# Side-chain changes in a minibinder against a Sphingomonadales NYN domain-containing protein

The binder covers a largely helical surface of the target, an NYN domain-containing protein from Sphingomonadales. Hydrophobic residues M89, I93, M96, F100, P118 and L119 run across this surface, with D97, D115 and R122 around them and a loop spanning F78 to N85 at one end.

Target sequence: MAVDAPGMATNDMTPTRNVALLIDADNASAATLDPVLTVLAELGTVNVRRVYGNWSKPALNSWRDMTVKHGIEPQQQFDLTKGKNATDMKMTIDAMDLLFRGKVEAFGIMSSDSDFMPLAMRIRQEGIPVYGFGTSRAPEAFRRACTRFIDVNAISLPVEEDAAPVPAPAAVPP

Starting sequence of the 76-residue binder: MSERVRRRLVFNAELFVEVFSKRPGFDPDDEEDIEEVFDELKEFARRHPEFRGVTDETIREELRKVLEEFKERRRQ

Predicted structure:
């Protein structure tokens, strides 16, 4: 491997982590996606972006626009088994698929009401960090199983308040 | 099947059973429920080269063992 004149082999454009974000559309608000992507961008490059749901439901229409805007792969679950949404099963299977391929170095799991504690535990058993995103409604076991659980309301991007950005007005010079 | 491959198959089978078991009405003795778990595990194995050559019969046998252990733990 050639190095740049003064630099290390490849290290000073330090490769960032390959991050996978898996989103449970039934239990996540599309309005909070931008802050979630911003947090994950601090960890690395979010190369896998998938959102799971039964897309025949009109309630998920806000996610349709976001899939186009952010290059997110929609994953359809048509067949409800035993009268329940199979989204947690599909997300779990896909996460294991990504884990077994060996390319993903961190997972984001965005869901407020699904119990992904077993999934988070198994990903961490492989030494891969899990970043959970949701509200206080997310099951406590899942929140505690994550490497870090982030309350999407606490990320403080403008949930609604004008998007007025500025780091503390006190930092703005006179 | 190598022991490494068997352990990784069991790893996924255990996780899938745990996830399916959280659905209301899941019954580890119900053939329809078992078949759902088996179908998902089979499809997963088909997607990964390390499971190449693992037969459906082998997958079903390992799942059966995992389900028996799952039931034993739930009795206590």

All structures and binding outcomes are predictions drawn from modeled interfaces, and none is measured. Each round changes the current lead, the best design so far, and is compared with it.

## Helix 1 and the loop that follows

In round 1, with L15->E + V19->I + F44->Y in place, the binder is predicted to hold the target more loosely. In the starting design, binder L15 sits among target T92, M96, P118, L119 and R122, V19 meets target D88, M89 and T92, and F44 on helix 2 meets target M96, D97 and F100. The variant cannot be placed reliably. Burying a charge at position 15 is a plausible cause, but the changes are not tested separately.

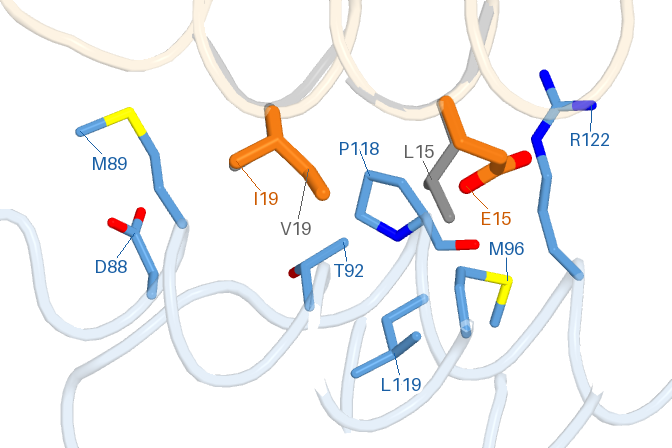
L15->E and V19->I, laid onto the earlier pose, near target M89, T92, M96 and L119, with old side chains gray, new ones orange and target residues blue. Throughout, dashed lines are the polar contacts of just the one model drawn; the text follows the consensus of the predictions, so the two can differ.

In round 2, R23->K is detrimental to predicted binding. Binder R23, in the loop after helix 1, only grazes target M89, yet the lysine variant has no dependable binding position. The charge is unchanged, and so slight a contact does not explain the loss.

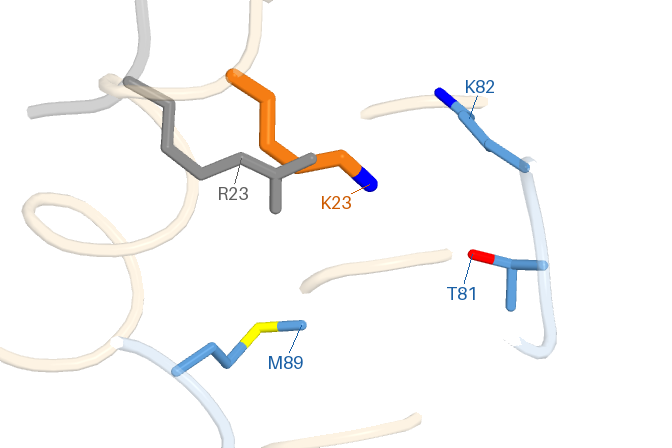
R23->K near target T81, K82 and M89.

Round 3 makes F11->L, and the variant is predicted to bind far more strongly. Binder F11 lies against target F100 and R122, whereas leucine keeps only R122. That arginine loses its salt bridge with binder E14, gains a hydrogen bond from binder N12 and comes close to the like-charged binder R8. Removing the rigid ring may let this region settle more comfortably. The variant becomes the current lead.

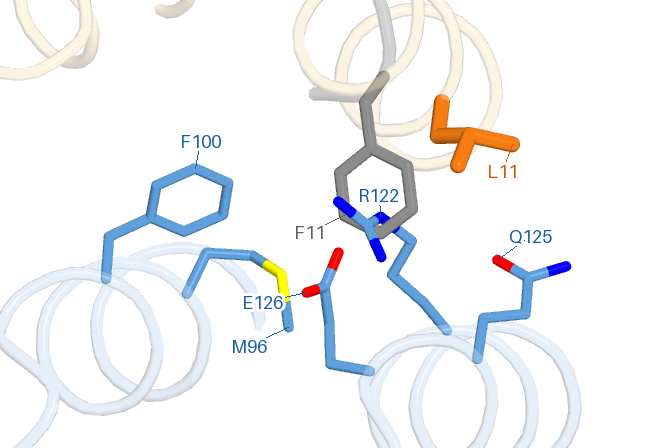
F11->L beside target F100 and R122.

## Helices 2 and 3 and neighboring positions

In round 4, predicted binding by the N12->S + R47->H + H48->W variant trails that of the current lead by a wide margin. In the lead, binder N12 touches target F100 and hydrogen-bonds to R122. Binder R47 forms a salt bridge with target D97, while H48 hydrogen-bonds to that aspartate and rests against F100. The variant yields no trustworthy complex, possibly because several polar links are disturbed at once.

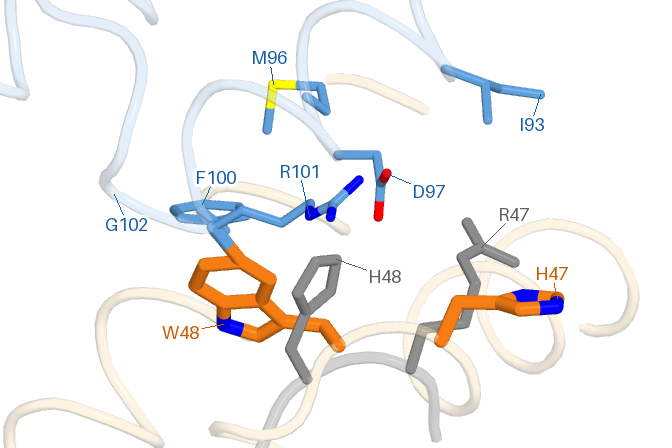
R47->H and H48->W near target D97, F100 and R101.

Once R60->L is adopted in round 5, the binder is expected to bind more tightly. Neither residue at this helix 3 position makes a lasting contact with the target, so the interface offers no explanation. Leucine might favor the binder's own fold. The change is carried forward.

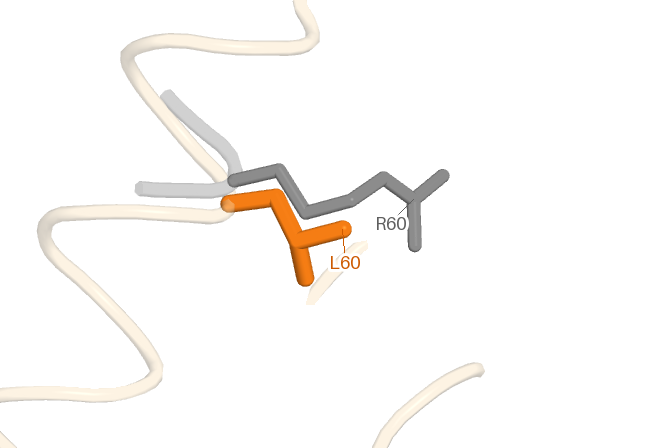
R60->L, with no target residue close enough to be drawn.

In round 6, E40->W is strongly detrimental as far as modeled binding goes. Binder E40, on helix 2, lies against target I93, and the tryptophan variant finds no convincing placement. Although I93 is hydrophobic, the large indole ring may not fit beside it.

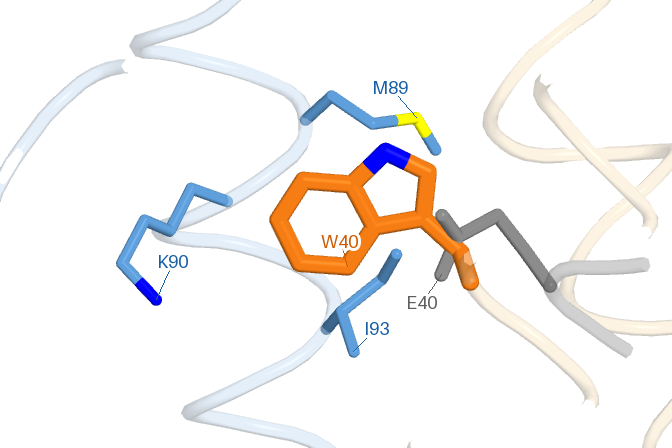
E40->W near target M89, K90 and I93.

Round 7 combines F20->W + F44->M + R47->Y, and all told the variant is predicted to bind much more weakly. The changes enlarge the binder's ring against target M89, remove the ring against target M96 and F100, and take away the charge paired with target D97. With no reliable model of the complex, the loss cannot be assigned among them.

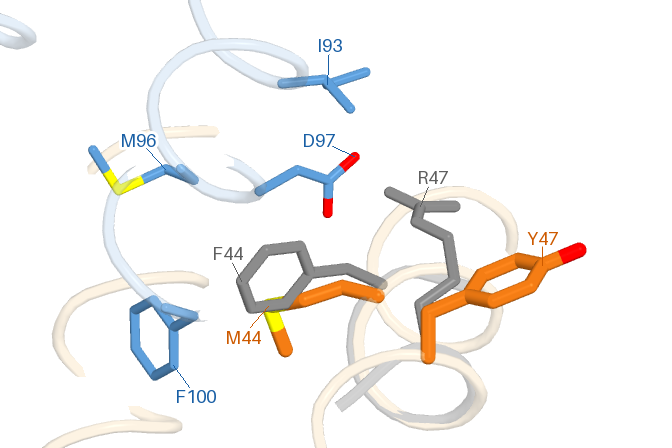
F44->M and R47->Y, laid onto the earlier pose, near target M96, D97 and F100.

## The target's R122 and its 78–85 loop

In round 8, predicted binding by the L11->R variant resembles that of the current lead. Arginine lies against target R122 as leucine does, despite the shared charge, and a distant salt bridge between binder D33 and target K82 disappears. This suggests that the advantage over phenylalanine comes from shedding the ring more than from anything unique to leucine. The lead keeps L11.

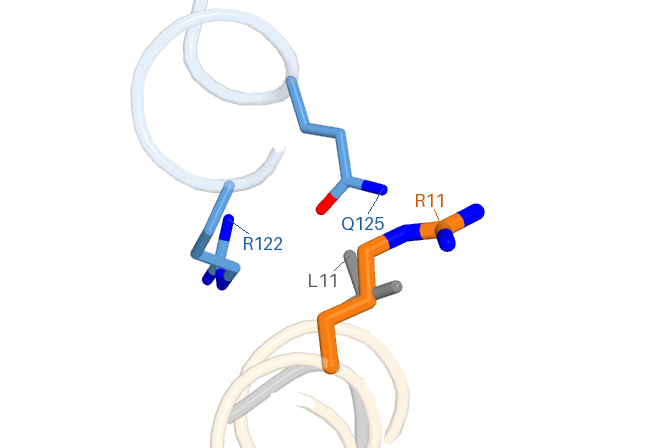
L11->R beside target R122 and Q125.

With R23->S + E40->L + L67->F in round 9, the binder is predicted to bind more tightly. Binder R23 now sits against the like-charged target K84. Serine keeps that contact without the charge and hydrogen-bonds to the backbone of target N85. Leucine at position 40 extends the contact from target I93 to F78 and M89, a good chemical match for an aliphatic side chain. Position 67, on helix 3, has no steady target contact before or after.

Elsewhere, binder F16 reaches target M89, and binder E36 meets target L80 and hydrogen-bonds to the T81 backbone. No single change can be credited, and all three enter the current lead.

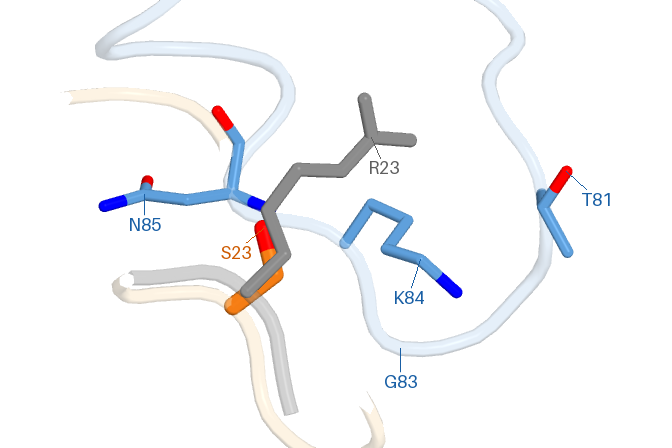
R23->S beside target G83, K84 and N85.

In round 10, R8->H + K22->R + L40->Y is highly detrimental to predicted binding. Histidine at position 8 still touches target F100 but gives up the lead's salt bridge with target E126. Arginine at position 22 rests against target D115 and P118 without lysine's salt bridge to D115. Tyrosine at position 40 retains target M89 and I93 but loses F78.

New hydrogen bonds form to target N85 and G83, while binder N12 loses its bond to target R122 and binder E36 leaves target L80 and T81. The result is consistent with a poor fit for large rings at position 40, although the lost salt bridges could matter as much.

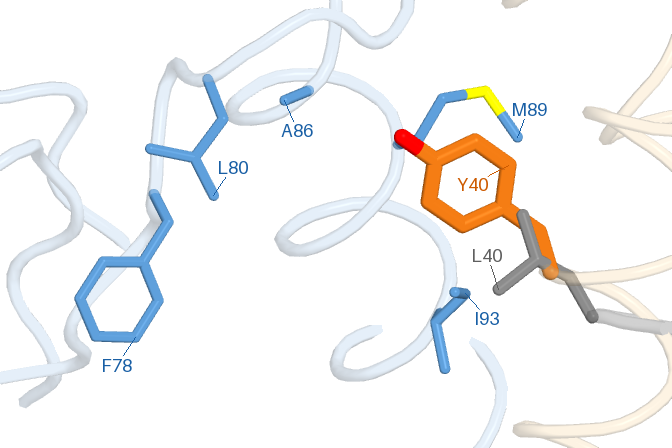
L40->Y among target F78, L80, M89 and I93.

Round 11 makes V19->K + K22->R + H48->R, and the variant's computed binding is far weaker. Lysine at position 19 keeps target M89 and T92, loses D88 and hydrogen-bonds to the D115 backbone. This time arginine at position 22 preserves the D115 salt bridge and also bonds to target S114. Arginine at position 48 trades the hydrogen bond with target D97 for one with the M96 backbone.

Binder R47 approaches the like-charged target K90, and the links from binder N12 to target R122 and from binder E36 to target L80 are lost. The new hydrogen bonds may not repay the cost of placing charges against hydrophobic surface.

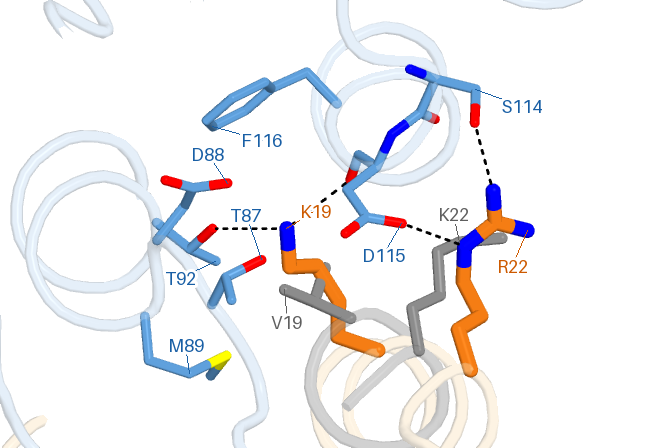
V19->K and K22->R near target M89, T92, S114 and D115.

In round 12, predicted binding by the P24->L variant falls far behind that of the current lead. Binder P24 only brushes target G83 and K84, whereas leucine reaches target A86. Binder S23 gains a hydrogen bond to target D88, and binder E36 settles against target T81. These gains do not account for the outcome, and proline may be needed to shape the binder's loop.

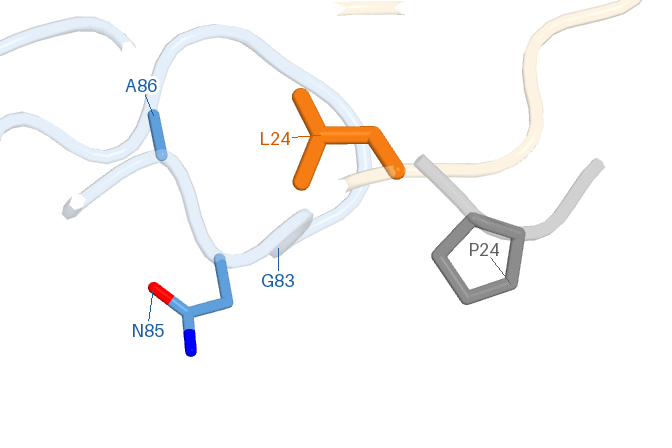
P24->L near target G83, N85 and A86.

With S23->Q in round 13, the binder is expected to bind much as before. Serine's close contact with target K84 and its bond to the N85 backbone give way to glancing contacts with target L80, G83, K84 and N85. That hydrogen bond therefore appears dispensable. The lead keeps S23.

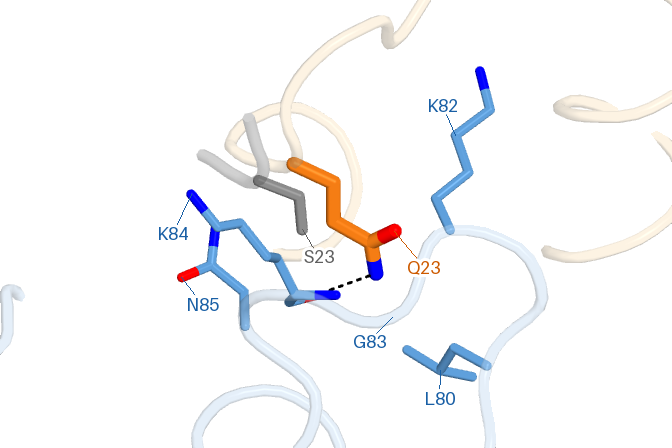
S23->Q beside target L80, G83, K84 and N85.

## Helix 1 across the target's helices

In round 14, F16->Q is severely detrimental to modeled binding. Binder F16 covers target M89, T92 and I93, while glutamine loses M89. Binder R47 gains links to target D94 and R101, and binder F44 reaches target I93. However, binder R8 loses its salt bridge with target E126, and binder N12 leaves target F100. A polar amide probably substitutes poorly for a ring on this hydrophobic patch, and the interface appears to shift in response.

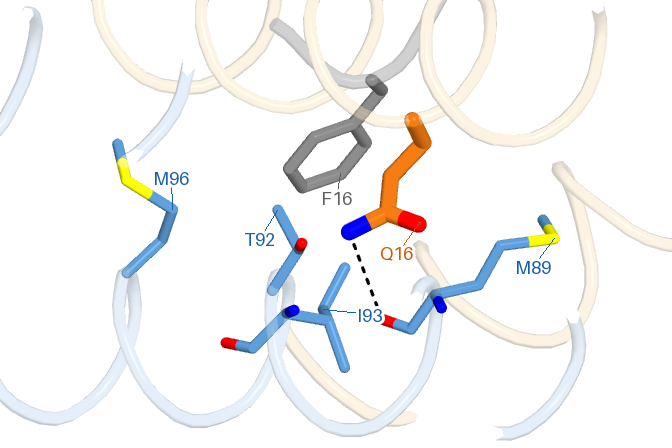
F16->Q against target M89, T92 and I93.

Round 15 makes R8->D + L11->Y + D33->N, and all told the variant is predicted to bind much more weakly. Aspartate at position 8 still meets target F100 but cannot pair with the acidic target E126. Tyrosine restores a ring at position 11 and scarcely reaches target R122. Position 33 only skims target K84 with either side chain.

Binder N12 loses target M96 and R122, and binder E36 loses target L80, despite new contacts elsewhere with target L80, T81 and P118. The charge reversal and the ring are both plausible causes, but neither is isolated.

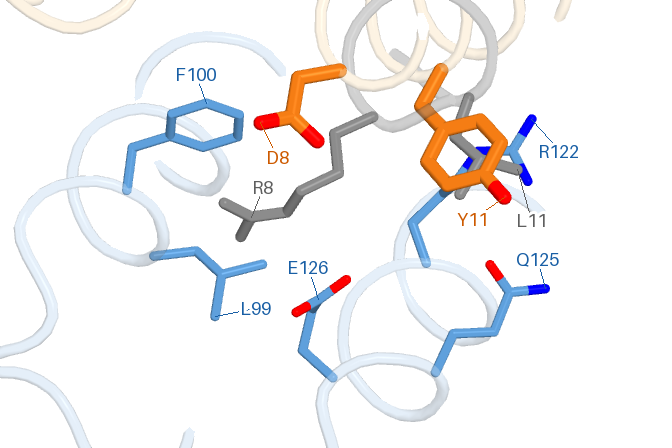
R8->D and L11->Y near target F100, R122 and E126.

## The resulting interface

The best design overall is the lead from round 9, carrying F11->L + R23->S + E40->L + R60->L + L67->F. Its interface is modeled with confidence, and it is predicted to bind far better than the starting design.

Final sequence: MSERVRRRLVLNAELFVEVFSKSPGFDPDDEEDIEEVFDLLKEFARRHPEFRGVTDETILEELRKVFEEFKERRRQ

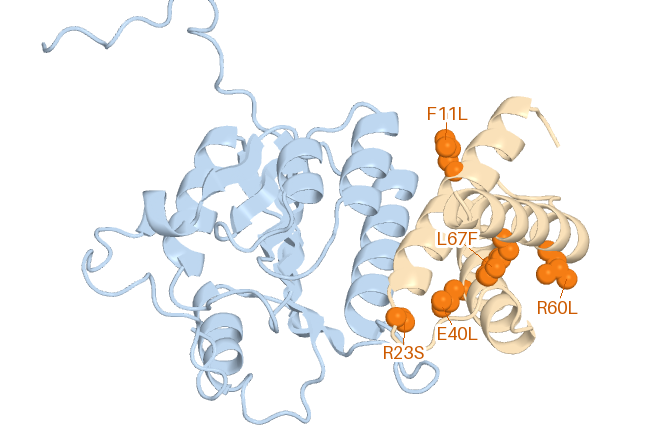
The whole final complex, with the target pale blue, the binder pale orange and side chains that differ from the start shown as orange spheres.

The predictions favor a hydrophobic center, with binder L15, F16, V19, F20, L40 and F44 covering the target from F78 and M89 across to F100 and L119. The evidence is most direct for F16. Around this center, the favored design pairs binder R8 with target E126, N12 with R122, K22 with D115, and R47 and H48 with D97, although these binder residues are changed only in combinations.

The predictions also favor a non-aromatic side chain at binder position 11, serine or glutamine at 23, proline at 24 and, away from the interface, leucine at 60. They disfavor a polar replacement for F16 and tryptophan at 40 and, less certainly, tyrosine at 40 and charges at 15 or 19. Added hydrogen bonds alone are not a dependable sign of stronger predicted binding to this surface.